Q: What is the target?

A: A bacterial protein with a cyclic nucleotide-binding domain. The site spans helices, strands and neighbouring loops. Every structure and binding outcome here is computed, not measured.

Q: Here is the target sequence: DDKVAFLSAHPIFREIDRDALTQLCQYAKTRKFRKGAVVFSKGDPGDRLLLVMSGTVKIGVSAASGRSTIFNLVAAGALFGEIAFLDGSARTADAVANTACEILTFDKRDFLPFMQSQPVLLMKFIELLCQRLRWV

And the starting minibinder: QPKLTKAQRAFKAFQKALKRAKTALEKFEDDDDDEDGADALIAAFSELWKVGVEAIEAALDDDDDELLEILKKYGLLLIF

Modelled complex:
Amino acid sequence: DDKVAFLSAHPIFREIDRDALTQLCQYAKTRKFRKGAVVFSKGDPGDRLLLVMSGTVKIGVSAASGRSTIFNLVAAGALFGEIAFLDGSARTADAVANTACEILTFDKRDFLPFMQSQPVLLMKFIELLCQRLRWV
Amino acid sequence: QPKLTKAQRAFKAFQKALKRAKTALEKFEDDDDDEDGADALIAAFSELWKVGVEAIEAALDDDDDELLEILKKYGLLLIF
């Protein structure tokens, strides 16, 4: 109920048939993180796509000097981790819970066959990338 | 030739990656061949992300707070 309803309203997933979303949600795993918990670290395998259901996540990096920064804040409704997921690379940044968070995760092994069965999903990803590039 | 810092060199690389990504966007929008254009756009965006994070790291290493703040404004590009 909650997962399917959440995805049905999401800009990327909302055009996908509800029966297909129900099947996808059977593979989804809900993870809870307390404030300050590490969601993933730089160098980790990029084998999961993440969707914030509640709370916020800090995206940051530490340099060789030991200095660090937060360069983005991901809020409820946002996908993240998509770049490493799509191109097969390792995580290039750290993700740390800024507040208590509930995050929906999709394993690449489950999500890739779903994407292949739903060609519109890839086009929605591309449309959102286009919108982001146009605004800079 | 003026000597650029590590952060300045990395920022120039980021600007080039951004220009390439915008070119890929223009080609995708102009062309009916969505599959090849989509792959090119994904590759350009992936490169932009990696180069952008490298530039942030370089700015941190060089203690270049001005350049760091500029790069952080682009951070929204990298999240849906």

Binder Ala21, in helix 1, rests on target Leu133, while loop residues Asp34 and Leu78 make no steady contact. Is A21L+D34L+L78K predicted to enhance affinity, reduce it or be neutral?

A: Neutral, so the start remains the working design. Leu21 keeps the same partner, Leu34 finds none, and Lys78 only grazes the target.

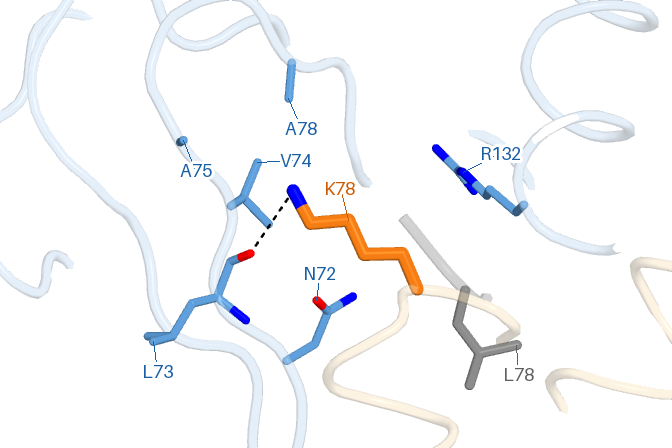
L78K near target Asn72, Val74 and Arg132, with the old side chain gray, the new one orange and target residues blue. The close-ups each come from a single predicted structure, whose polar contacts are dashed; only those that persist from model to model count as bonds in the text.

Q: Binder Leu77, in helix 3, lies against target Arg132, Leu133 and Val136. Would L77M be a step backward?

A: No, predicted binding stands still. Methionine shifts to target Trp135 and Val136, apparently trading one hydrophobic contact for another.

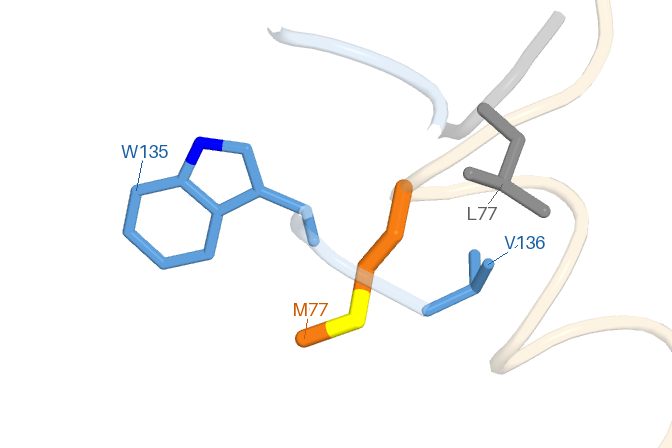
L77M with target Trp135 and Val136, the old binder overlaid on the new pose.

Q: Binder Glu29, in helix 1, forms a salt bridge with target Arg134. Which way does binding move with E29D?

A: It stays flat in the prediction. The shorter acid still makes the bridge.

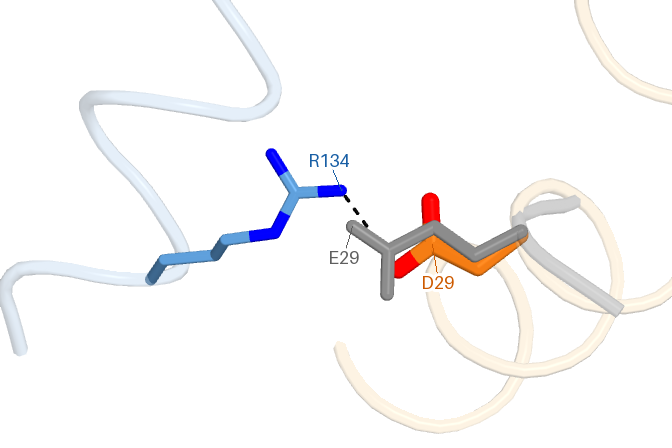
E29D with target Arg134.

Q: Binder Phe45, in helix 2, sits on target Leu129 and Leu133. How would you categorise F45M?

A: Affinity-neutral, as modelled. Methionine reaches both leucines, so the aromatic ring seems dispensable.

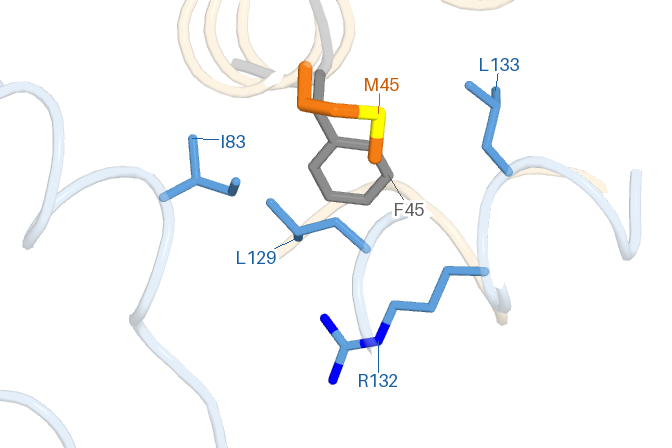
F45M with target Ile83, Leu129, Arg132 and Leu133.

Q: Binder Phe28 covers target Met123, Ile126 and Cys130. Binder Ser46 hydrogen-bonds to target Asp87, and binder Lys72 bonds to target Thr69 and Ile70's backbone while touching Phe71. Is F28M+S46G+K72Y a setback?

A: Yes, predicted binding worsens. Met28 retains only Ile126, Gly46 loses its bond, and Tyr72 keeps Thr69 and Phe71 but releases Ile70. Thinner packing or a helix loosened by glycine could contribute, but no replacement is isolated.

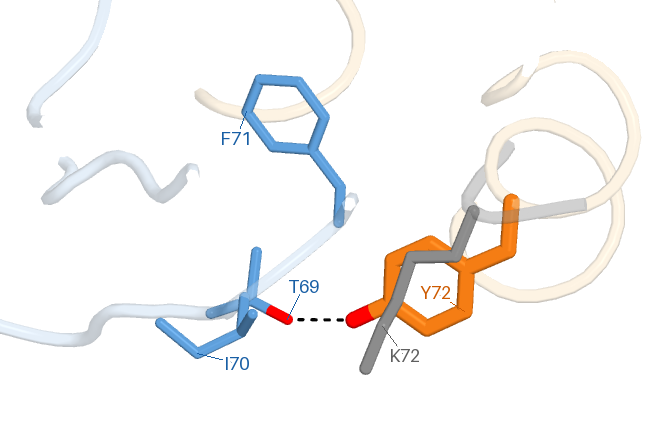
K72Y with target Thr69, Ile70 and Phe71.

Q: Binder Ser46 bonds to target Asp87, and binder Leu76 skims target Asn72 and Arg132. Binder Ile79, in the tail, contacts target Ile59, Asn72, Val74 and Phe80, with a backbone bond to Arg132. Where does S46A+L76S+I79V take binding?

A: Upward in the prediction, and this becomes the working design. Ala46 rests against Asp87, Ser76 remains peripheral, and Val79 drops Val74 and Phe80 but adds target Phe71. Alanine's preference for helices or a better tail fit may help; the credit cannot be divided.

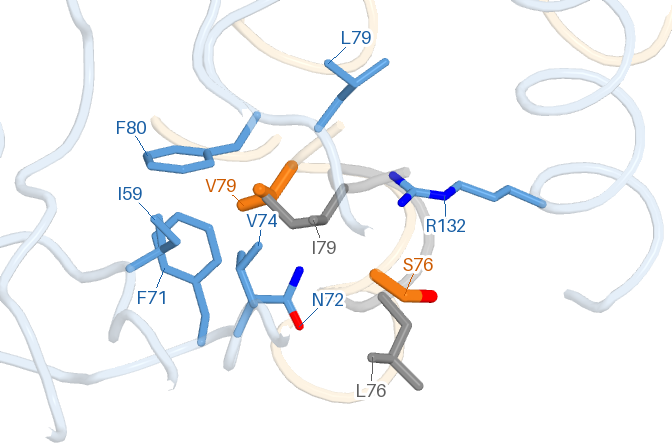
I79V and L76S with target Ile59, Phe71, Asn72 and Arg132.

Q: Binder Phe28 now touches target Ile126 and Cys130, and binder Asp61, in helix 2, hydrogen-bonds to the target's Ala64–Ser65 loop. What category fits F28I+D61S?

A: Neutral for predicted affinity. Both new residues make only glancing contact, but binder Leu60 gains target Val61 and Ser62, perhaps compensating.

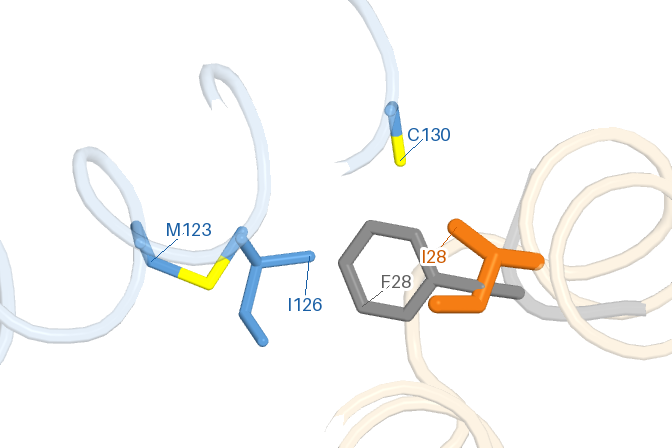
F28I with target Met123, Ile126 and Cys130.

Q: Binder Asp30, in helix 1, has no steady partner. Would D30K lose ground?

A: No, computed binding holds level. Lysine finds no partner either, which probably explains why reversing the charge matters little.

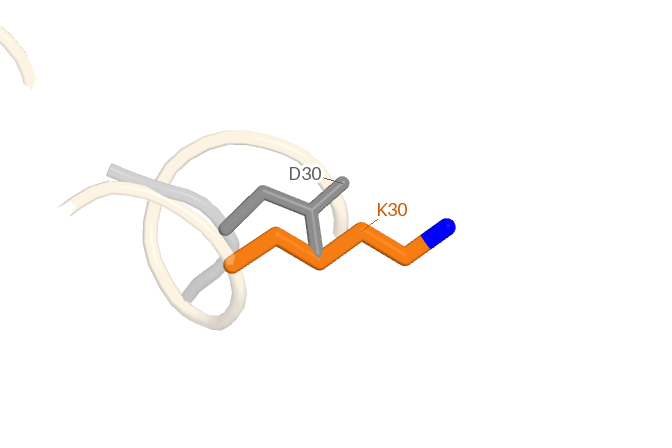
D30K, with no target residue close enough to draw.

Q: Binder Glu29 pairs with target Arg134, and binder Asp61 bonds to target Ala64 and Ser65. Binder Glu57, in helix 2, bridges to target Lys42 and touches Val61. Which direction does E29D+E57W+D61W go?

A: Sharply downward, by prediction. Asp29 keeps its bridge. Trp57 spreads over Lys42 and target residues 61–63 but cannot pair charges, and Trp61 has no steady contact. E29D was tolerated alone, so the tryptophans are the likelier cause.

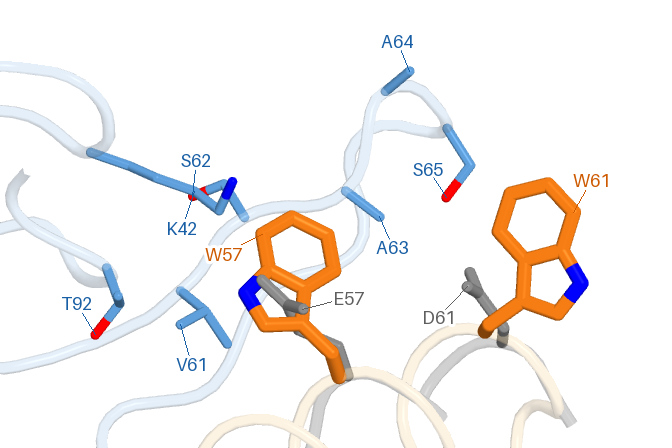
E57W and D61W with target Lys42, Val61, Ala63 and Ser65.

Q: Binder Gly75, in helix 3, makes a backbone bond to target Asn72. Binder Val79 touches target Ile59, Phe71 and Asn72 and bonds to Arg132. Does G75L+V79I enhance affinity, reduce it or neither?

A: Neither, as modelled. Ile79 merely brushes Arg132, while Leu75 settles on Phe71, possibly offsetting the loss.

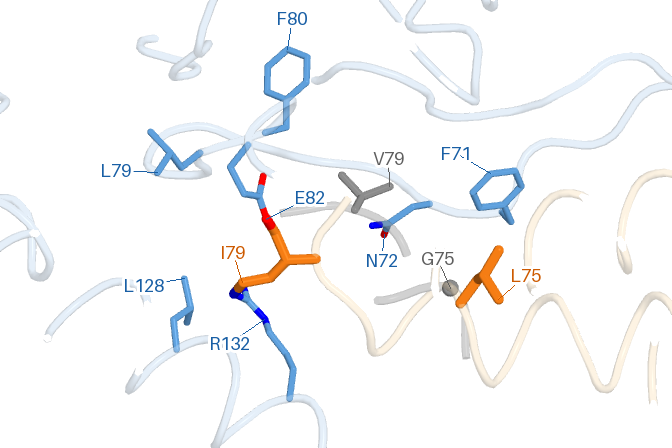
V79I and G75L with target Phe71, Asn72 and Arg132.

Q: Binder Asp33, in a loop, now touches target Met123. Is D33G a step back?

A: More like standing still, the prediction says. The contact disappears, so it probably contributed little.

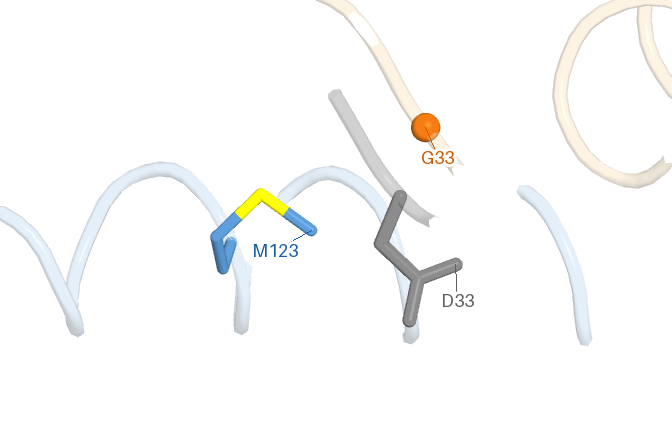
D33G with target Met123.

Q: Binder Ala21 meets target Leu133, binder Glu57 holds target Lys42 and Val61, and binder Leu78 now touches target Phe71. How does binding move with A21K+E57D+L78N?

A: Far downward in the model. Lys21 still meets Leu133, Asp57 keeps the bridge but loses Val61, and Asn78 trades Phe71 for a hydrogen bond to target Asn72 and contact with Arg132. Glutamate's reach may matter, though the other replacements could share the blame.

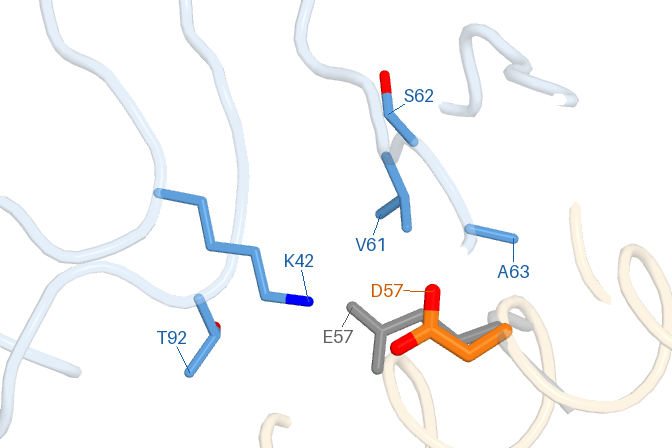
E57D with target Lys42, Val61 and Ala63.

Q: Binder Trp49, in helix 2, lies against target Phe71, Ile83, Thr92 and Ala93, hydrogen-bonding to Thr92. How do you classify W49A?

A: Affinity-enhancing in the prediction, and it joins the working design. Alanine makes no steady contact, though binder Lys72 regains Phe71. The contacts don't explain the gain; perhaps the bulky ring crowded the interface.

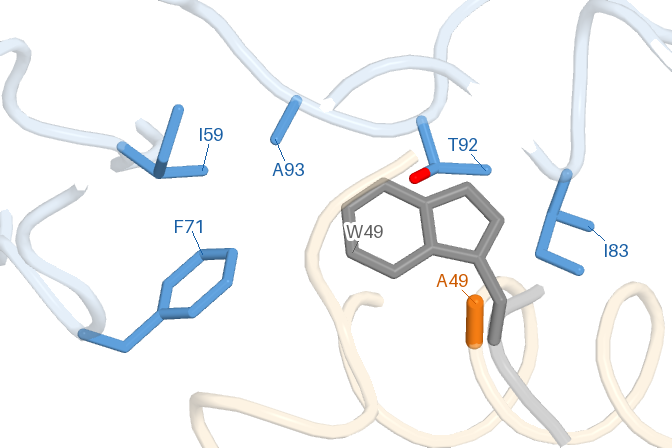
W49A with target Phe71, Ile83, Thr92 and Ala93.

Q: Binder Phe45 rests on target Leu129 and Leu133, and binder Asp63, in a loop, touches target Arg67. Would F45Q+D63N set the binder back?

A: No, it is a predicted step forward, and both replacements are kept. Gln45 touches Leu129 and hydrogen-bonds to its backbone, while Asn63 bonds to Arg67. These neutral amides may suit both spots by adding hydrogen bonds, but neither is tested alone.

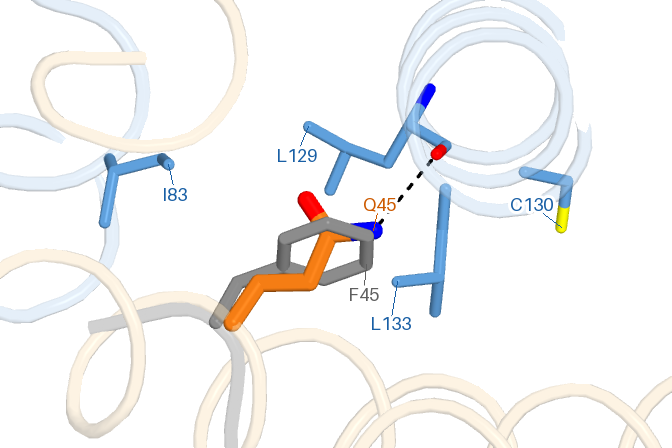
F45Q with target Ile83, Leu129, Cys130 and Leu133.

Q: In the binder's tail, Leu78 touches target Phe71, and the terminal Phe80 now contacts target Asn72 and Phe80. Which way does L78G+F80L move binding?

A: Upward, as computed, giving a new working design. Gly78 hardly meets the target, Leu80 takes over Phe71, and binder Ser76 forms a backbone-to-backbone bond with Phe71. Glycine's flexibility may let the tail settle differently, with leucine anchoring it.

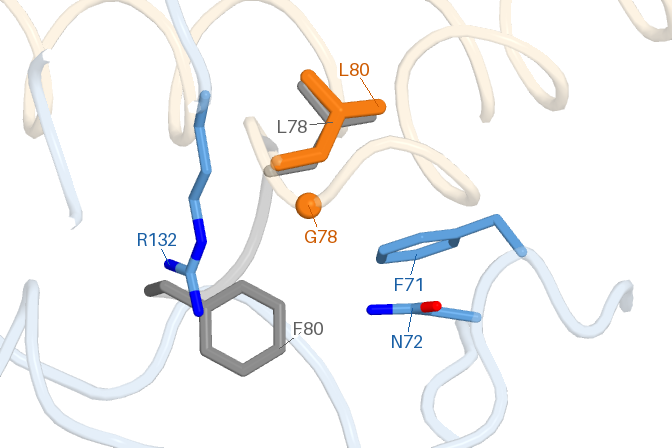
F80L and L78G with target Phe71, Asn72 and Arg132, the old binder overlaid on the new pose.

Q: Binder Leu80 rests on target Phe71. What is the category for L80A?

A: Affinity-reducing, by prediction, so leucine stays. Alanine only grazes target Gly81 and Ala84, and binder Ser76 loses its backbone bond. Alanine is probably too small to anchor the tail.

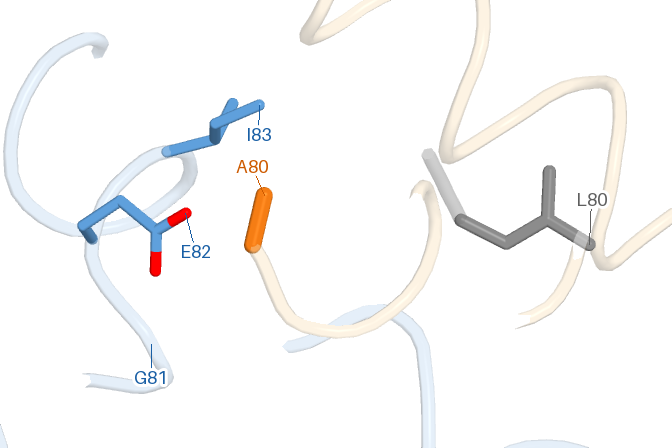
L80A with target Gly81, Glu82 and Ile83, the old binder overlaid on the new pose.

Q: Which design is best overall?

A: The one carrying F45Q+S46A+W49A+D63N+L76S+L78G+I79V+F80L, predicted with a confident interface to bind far better than the start: QPKLTKAQRAFKAFQKALKRAKTALEKFEDDDDDEDGADALIAAQAELAKVGVEAIEAALDDNDDELLEILKKYGSLGVL

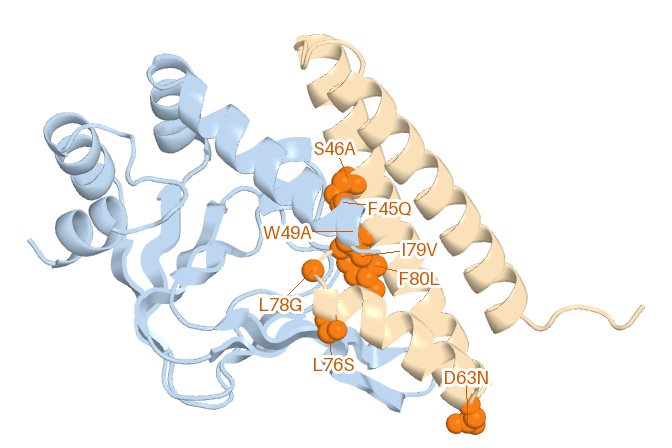
The final complex, with the target pale blue, the binder pale orange and side chains that differ from the start as orange spheres.

Q: What does this target want from a binder?

A: The predictions favor hydrophobic cover for target Ile126, Cys130 and Leu133, supplied by binder Ala21, Leu25, Phe28, Ala38 and Ile42. Binder Val53, Ile56 and Leu60 cover the target's strands, while binder Tyr74, Leu77 and Val79 gather around target Val136.

Among polar contacts, they favor keeping binder Glu57 against target Lys42, with either acid at binder position 29 facing target Arg134. Binder Gln45 and Asn63 gain as a pair, although Gln45 ends up against target Ile83 without its hydrogen bond.

They also favor alanine over tryptophan at binder position 49, and a tail with Gly78 and Leu80 that lies along target Phe71. Avoid shrinking Leu80 to alanine, and be wary of replacing Glu57: both large predicted losses change it, though always alongside other replacements.